# Side-chain replacements in a minibinder against a Campylobacter concisus sulfotransferase domain-containing protein

This site on a sulfotransferase domain-containing protein from Campylobacter concisus poses a double chemical problem. A binder must satisfy the backbone hydrogen bonds of a β-strand while covering the aliphatic and aromatic side chains of nearby helices and loops. All structures and outcomes here are predicted rather than measured, and real binding may differ.

Target sequence: IDNLKVIVVDRDPRDLFLLNETHWNGASYICDTTNVYEYINWYKTMREHRKIEEKNNNVVYIMIEELIYEYDKSLECLYKFLGLAKDEHINKRQYFNPDVSKNWTRLWEKYPEYKKEVEIIMEHLNEYCYK

Starting minibinder: HRRYSIESASLRFDPDDGGSLTVTITLRDDDGRRITIVIVIYGFPFDDDDDPIVFVLDLDDDVLVIVIGRRDGEFYAVVVLRDDDEVPLFEPLN

The two are predicted to dock like this:
């Protein structure tokens, strides 16, 4: 397929872990997070699997946190990736309210009972953590 | 100055390997050339209370808006071009 462009959206491994533990209540689509070391291995494997796909396609990776906290910058990067001229859309903000989405980030600040697991995740997956 | 139309759009949820939500959009320009945009979201974070993810892409004379979210136990996407070409897509959770 000519002119294929793929945008892959990932999430901070600390928030993905906590979403599975606190909000998805076992209805998760990720691995079993009751063992944090199994989760860490799963997360690394999935990110490495995606790197292989990047080599074979026109692929860019962004983090959902970039969309939430740095929306205009993220869109500018996507325009460049897609080869599109930048321009302003007068109603960009009518479809997106980052203030609500921020409630689902930095969950380790809201769930101190998982502090040990979060510290282990930070130790092993630091390169994937959003700053 | 290229004008685009939406040739096809699809939304697929794949529960394997931690879950992924894929939006695929094929656009066709005035000369019959195509661009296919695939958005893959891994570890889909949404419950029904989350704001959707919105991409706003300028395409020369057109604006493409892609809204991706979850509502009423389903994933959805809305692909909009020029306010008058809109494709709603739905995918159940399983």
């Amino acid at each position: 397929i000519d002119n294929l462009k793929v945008i892959v959206v990932d999430r901070d491994p600390r928030d993905l872990f906590l979403l599975n533990e606190t909000h998805w209540n076992g209805a998760s689509y990720i691995c079993d997070t009751t063992n944090v070391y199994e989760y860490i291995n799963w997360y690394k494997t999935m990110r490495e699997h995606r790197k292989i796909e990047e080599k074979n396609n026109n692929v860019v990776y962004i983090m959902i946190e970039e969309l939430i906290y740095e929306y205009d910058k993220s869109l500018e990067c996507l325009y460049k990736f897609l080869g599109l001229a930048k321009d302003e859309h007068i109603n960009k903000r009518q479809y997106f309210n980052p203030d609500v989405s921020k409630n689902w980030t930095r969950l380790w600040e809201k769930y101190p009972e998982y502090k040990k697991e979060v510290e282990i995740i930070m130790e092993h997956l630091n390169e994937y953590c959003y700053k | 100055h290229r004008r685009y139309s939406i040739e096809s759009a699809s939304l697929r949820f794949d529960p394997d390997d931690g879950g992924s939500l894929t939006v695929t959009i094929t656009l066709r320009d005035d000369d019959g050339r195509r661009i296919t945009i695939v958005i893959v979201i891994y570890g889909f974070p949404f419950d029904d209370d989350d704001d959707p993810i919105v991409f706003v892409l300028d395409l020369d004379d057109d604006v493409l808006v892609i809204v991706i979210g979850r509502r009423d136990g389903e994933f959805y996407a809305v692909v909009v071009l020029r306010d008058d070409d809109e494709v709603p897509l739905f995918e159940p959770l399983n």

Each mutant is made from and compared with the reference, the best design so far.

## R34F, V38L and L57A

R34F removes an arginine whose backbone bonds to target N3, V38L enlarges a valine against target V6, and L57A truncates a leucine against target Y79 and L82. The calculation disfavors the mutant. Binder L38 keeps the strand pairing, but F34 and A57 only graze the target, so lost packing is a likely cause.

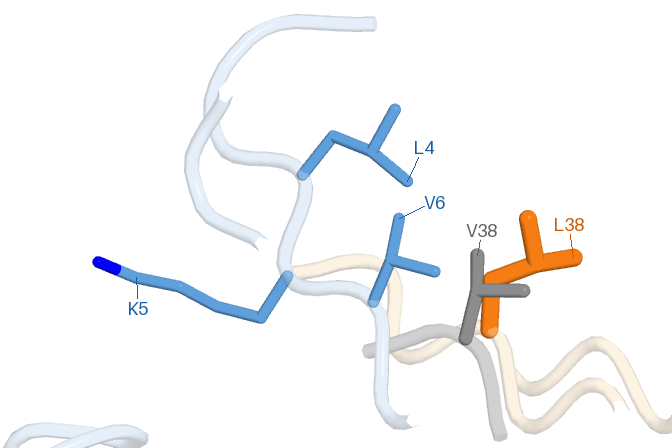
V38L beside target L4, K5 and V6, with the old side chain gray, the new one orange and target residues blue. Each close-up shows one of several predicted models, with close polar atoms joined by dashes; a bond that most other predictions lack is treated as absent in the text.

## Y42W, F55I and D58N

Y42W, F55I and D58N alter residues touching, respectively, target V8, V9 and R50; L67 and L78; and Y79 and D87. Predicted binding is about unchanged. The new tryptophan trades pairing with target V9 for a bond to D10 and broader helix contact, perhaps offsetting the looser fit of binder I55.

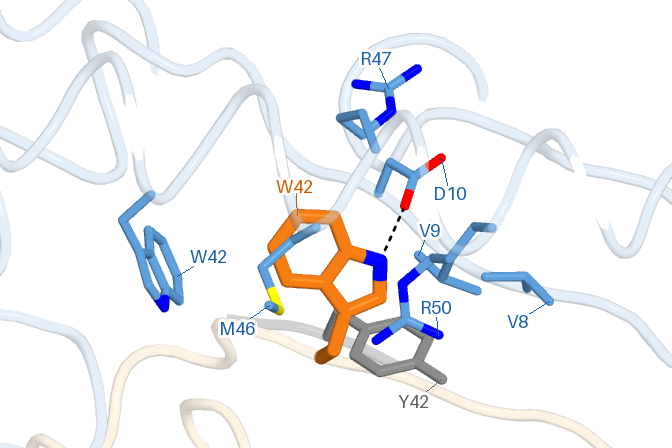
Y42W among target V8, D10, W42, M46 and R50.

## I39V and P45Q

I39V trims a side chain lying on target I7, and P45Q replaces a loop proline against target W24. The calculation shows no real preference. Both contacts persist and the glutamine also reaches target S28, suggesting some tolerance at these positions.

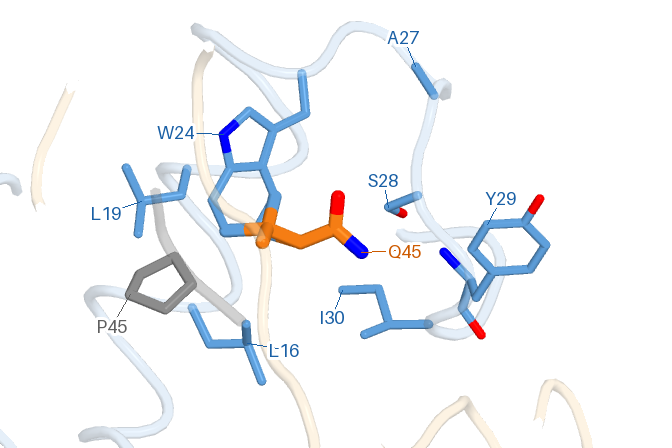
P45Q near target W24, S28 and Y29.

## I39T, I41L and I53F

I39T, I41L and I53F replace isoleucines resting on target I7, V9 and I64, respectively. A weaker binder is expected. The mutant cannot be placed reliably, so its contacts offer no explanation.

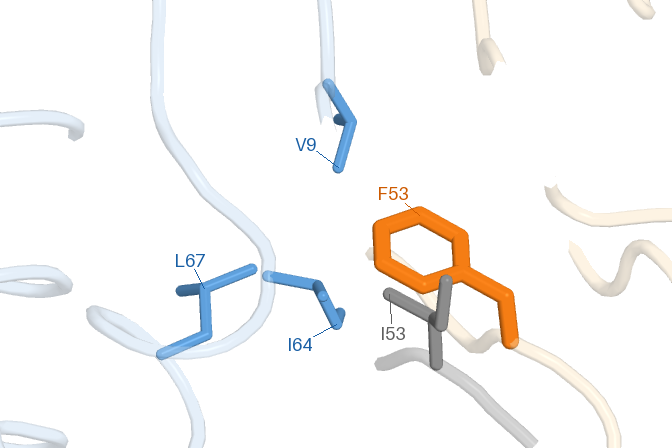
I53F with target V9, I64 and L67.

## I37R and D49E

I37R adds charge at a strand position that brushes target K5, I7 and L82, while D49E lengthens a loop residue with no consistent partner. The calculation strongly disfavors the pair. No dependable binding geometry emerges; arginine may be ill suited to nonpolar and positive neighbors.

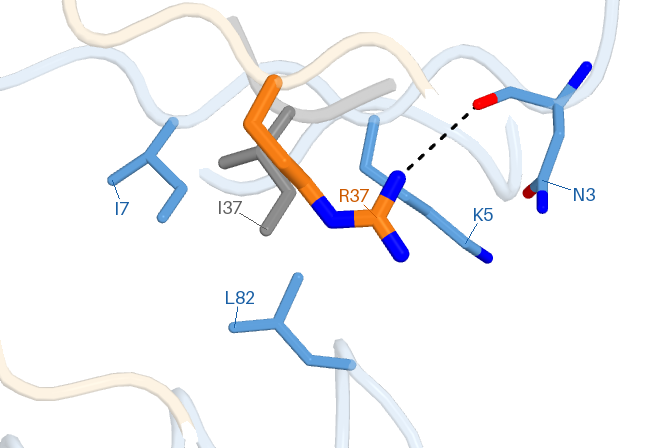
I37R near target K5, I7 and L82.

## V38W, D58K and V65I

V38W and V65I enlarge valines against target V6 and Y95, and D58K reverses a charge beside target Y79 and D87. This mutant is expected to bind more weakly. Strand pairing survives, but binder K58 loses the hydrogen bond to the target D87 backbone. That loss or the tryptophan's bulk could be responsible.

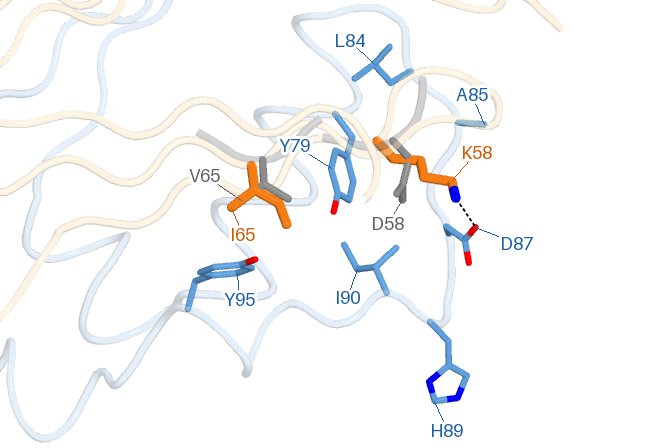
D58K and V65I with target Y79, D87 and Y95.

## V40R and V56P

V40R changes a residue paired with target I7 and V9, and V56P changes one that touches target K92 and bonds through its backbone to Y79. The calculation favors the mutant, which becomes the reference. The backbone bonds remain, the proline meets target L75, and the binder loop gains contacts with target R11, W24 and S101. Proline may add nonpolar contact while stiffening the chain, although its share is not isolated.

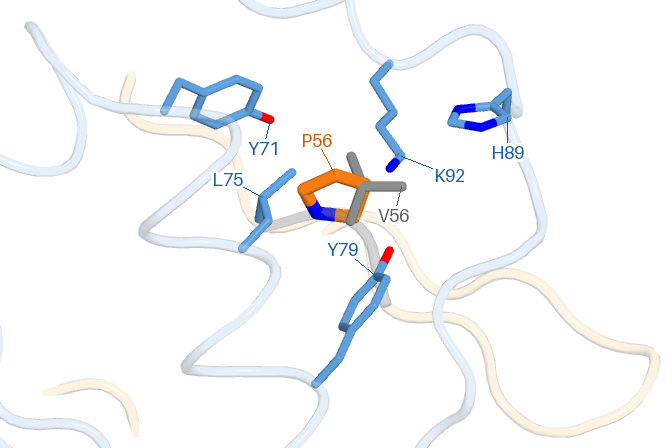
V56P among target Y71, L75, Y79 and K92.

## P45M, I53L and L57A

P45M and I53L alter contacts with target W104 and I64, and L57A shortens the leucine covering target Y79, L82 and L84. Expected binding weakens. Binder M45 meets target W24 and binder L53 keeps its partner, but the alanine scarcely reaches the surface. Both mutants containing L57A are disfavored, which points to a need for the leucine.

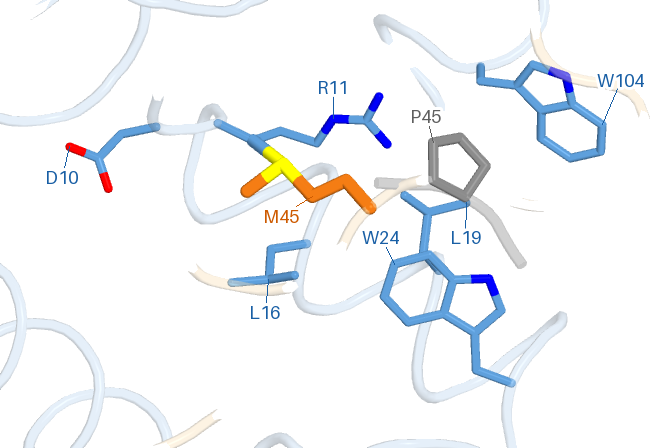
P45M near target L19, W24 and W104.

## Y42H, F44L and D58L

Y42H replaces a ring against target V8 and M46, F44L one skimming target W24, and D58L an acid close to target D87. The combination is disfavored by the calculation. The histidine bonds to target R50 but leaves V8, while binder L58 meets target A85 and D87. Relief of charge repulsion apparently does not make up for the other changes.

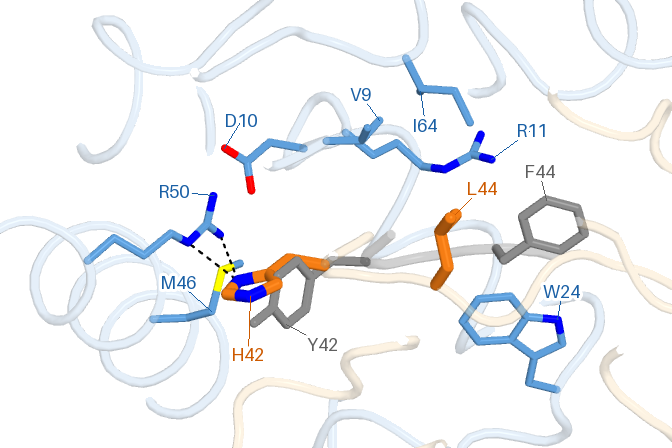
Y42H and F44L with target V9, W24, M46 and R50.

## D50E and D58P

D50E extends a loop residue that grazes target V100, and D58P removes the negative charge near target D87. The mutant is expected to be a stronger binder, and both replacements are carried forward. Binder E50 reaches target W104, and the proline lies against target Y79, D87 and I90. Longer reach, less repulsion and a stiffer backbone may all contribute.

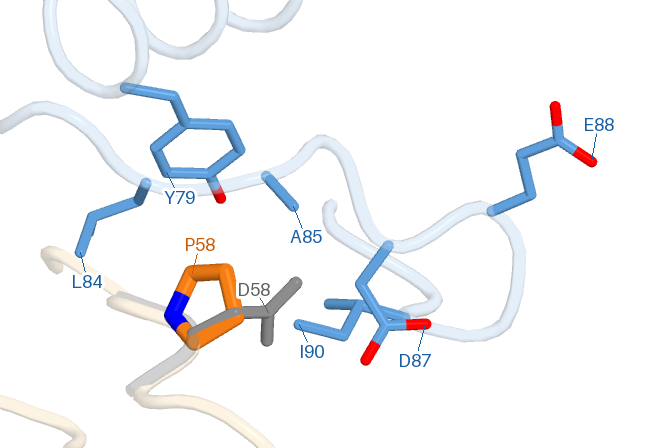
D58P beside target Y79, D87 and I90.

## T36N and I39G

T36N alters a residue that pairs with target N3 and K5 and touches L4; I39G deletes the side chain on target I7. A much weaker binder is expected. Its position on the target is uncertain. Asparagine and glycine form strands less readily than the β-branched residues they replace, which may undermine the pairing.

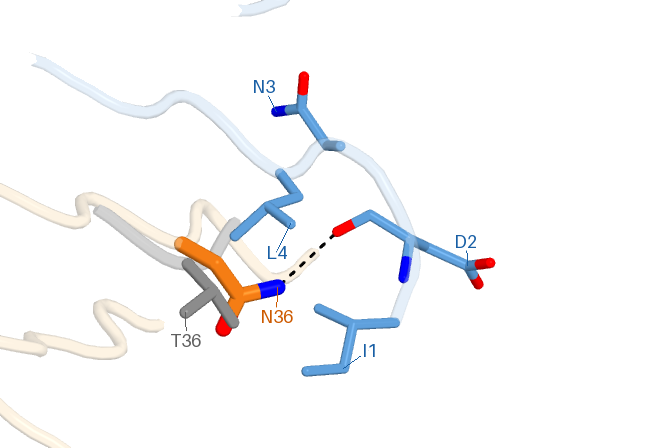
T36N next to target D2, N3 and L4.

## P15H, R40F and P45K

P15H and P45K replace prolines in marginal contact, the former with target Y29 and the latter with target L19 and W24. R40F changes the residue paired with target I7 and V9. The calculation disfavors this set by a wide margin. All the new residues gain contacts, but binder F40 occupies target V8 and R50 while binder Y42 loses target V8 and V9, suggesting that the rings compete.

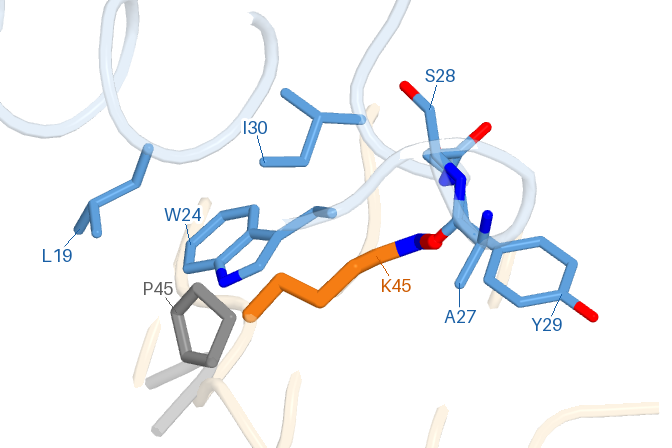
P45K among target L19, W24 and A27.

## P56F and L93F

P56F replaces the proline that touches target L75 and Y95 and bonds to Y79, and L93F enlarges a leucine on target Y29. The mutant is disfavored by the calculation. Binder F56 reaches target Y71, I90 and K92 but gives up L75 and the Y79 bond, and binder F93 makes little contact. The added surface seems a poor substitute for the proline's fit.

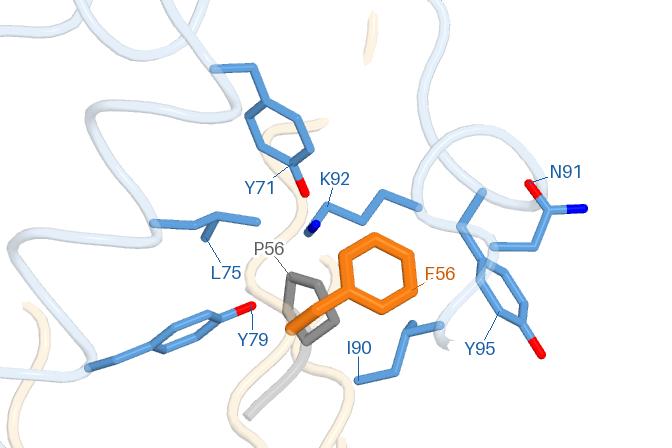
P56F among target Y71, L75, Y79 and Y95.

## R34D, F44W and P58F

R34D reverses a charge salt-bridged to target D2, F44W changes a residue without a stable partner, and P58F replaces the proline on target Y79, D87 and I90. Predicted binding falls sharply. The salt bridge and pairing with target N3 vanish, binder W44 remains unengaged, and binder L57 leaves target Y79. Charge repulsion and crowding by binder F58 are both plausible causes.

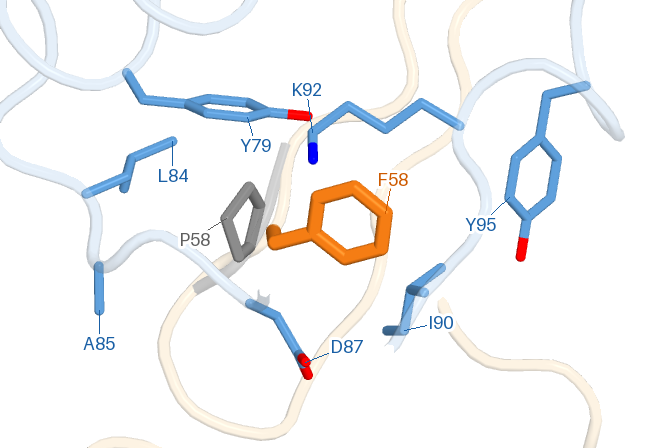
P58F near target Y79, D87 and I90.

## G19A, I35L and L93I

G19A adds a methyl group to a residue backbone-bonded to target Y29. I35L reshapes a side chain that brushes target N3, and L93I one resting on target Y29. This mutant is favored by the calculation and becomes the reference. The alanine exchanges its backbone bond for packing against target Y29, binder L35 settles on target N3, and binder I93 largely withdraws. Indirect gains, binder D49 on target W104 and binder I53 on target L67, may also help.

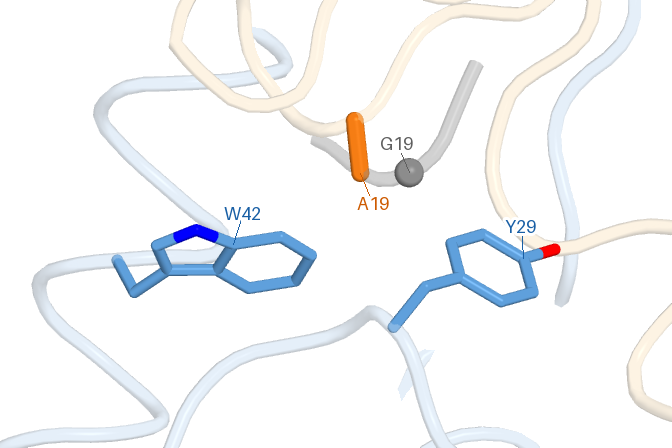
G19A with target Y29 and W42.

## I41R, Y42F and E50D

I41R puts a charge against target V9, Y42F removes the hydroxyl from a ring on target V8, M46 and R50, and E50D shortens an acid now salt-bridged to target R11. The mutant is expected to bind far more weakly. The salt bridge disappears, binder R41 sits near target R11, and binder F42 loses target V8 and V9. Exchanging attraction for repulsion probably contributes.

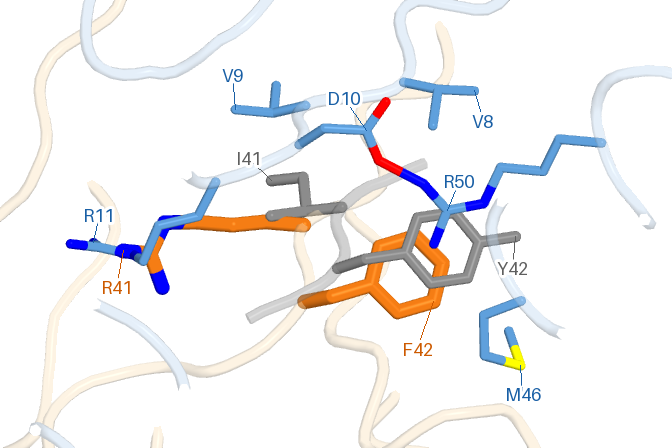
Y42F and I41R with target V8, V9, R11 and R50.

## P56I and L59I

P56I replaces the proline on target L75 and Y95, and L59I alters a leucine lightly touching target L84. The calculation disfavors the pair. Binder I59 gains contact, and binder I56 keeps the bond to target Y79 but shifts from L75 toward I90 and K92. That bond alone appears insufficient to match proline.

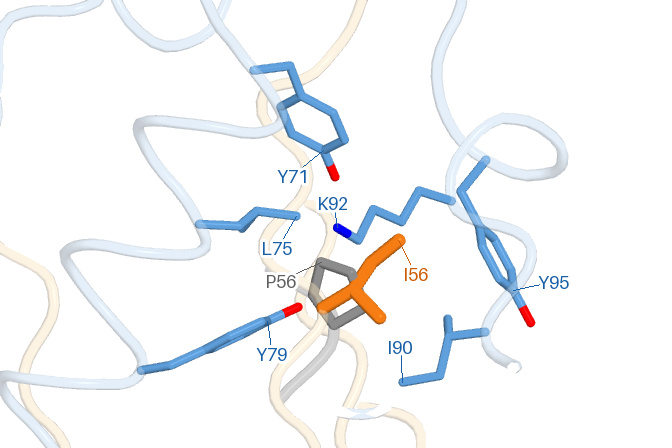
P56I among target L75, Y79, I90 and K92.

## A19M and P56Q

A19M lengthens the side chain on target Y29, while P56Q puts an amide where proline meets target L75, Y79 and Y95. Much weaker binding is predicted. The methionine adds target I30, and the glutamine bonds to target Y71 and the K92 backbone but loses L75 and Y79. New polar bonds may not repay the loss of a compact nonpolar fit.

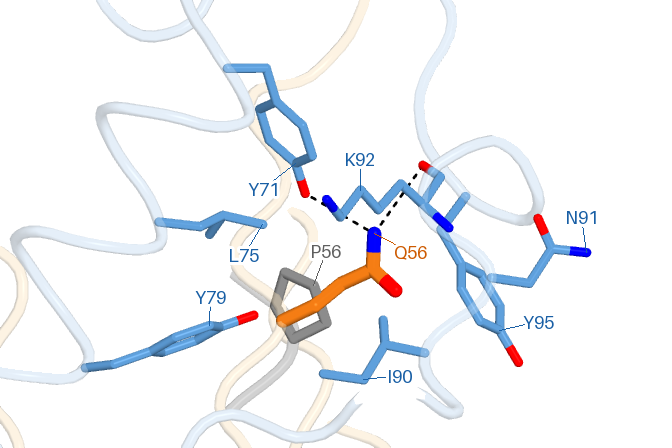
P56Q among target Y71, L75, K92 and Y95.

## R34Q and P58L

R34Q neutralizes the arginine against target D2, and P58L replaces the proline on target Y79, D87 and I90. The result is expected to be a weaker binder. The glutamine still pairs with target N3 but leaves D2, and the leucine trades target D87 and I90 for E88. Either loss could matter, as could reduced loop contact with target S101 and W104.

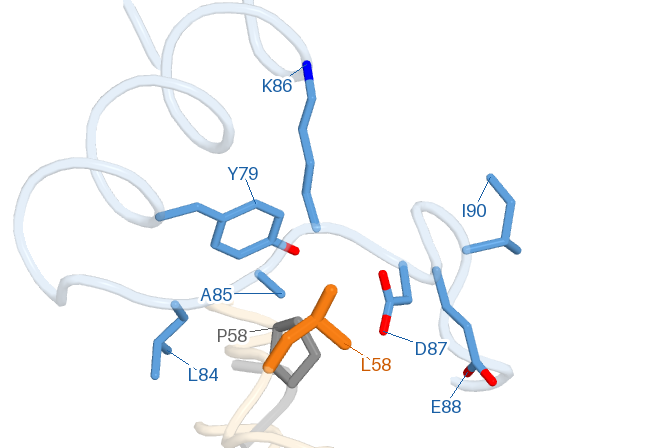
P58L near target Y79, D87, E88 and I90.

## The resulting design and the target's preferences

The best design carries G19A, I35L, V40R, D50E, V56P, D58P and L93I. The calculation strongly favors it over the start and predicts its interface with confidence.

Final sequence: HRRYSIESASLRFDPDDGASLTVTITLRDDDGRRLTIVIRIYGFPFDDDEDPIVFPLPLDDDVLVIVIGRRDGEFYAVVVLRDDDEVPLFEPIN

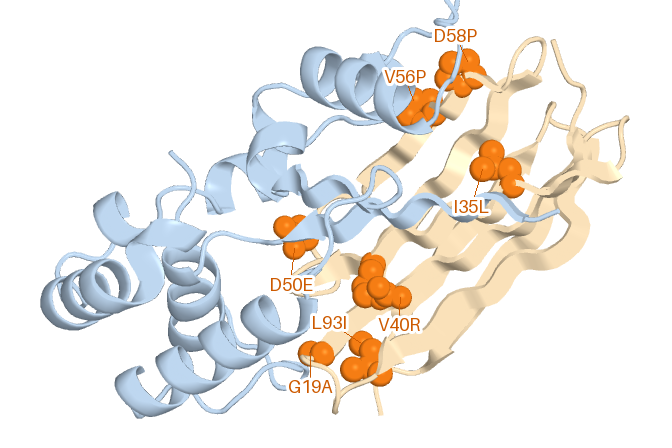
The final complex, with the target pale blue, the binder pale orange and side chains that differ from the start as orange spheres.

Because replacements come in groups, preferences at single positions are inferences. The predictions favor an intact strand at binder positions 34 to 42, paired with target N3 through V9. It works best with arginine at 34 near target D2, arginine at 40, branched nonpolar residues at 39 and 41, and a large aromatic ring at 42. In the following loop, glutamate at binder position 50 has the reach for target R11 and W104.

Against the target helices, the predictions favor hydrophobic binder I53, F55 and L57, with prolines at 56 and 58 flanking the leucine around target Y79. A small alanine at binder position 19 suits target Y29. They disfavor designs that put glycine or asparagine in the paired strand, arginine at 37 or 41, an acid at 34 or a competing ring at 40, as well as those that truncate binder L57 or exchange the prolines at 56 and 58 for larger residues.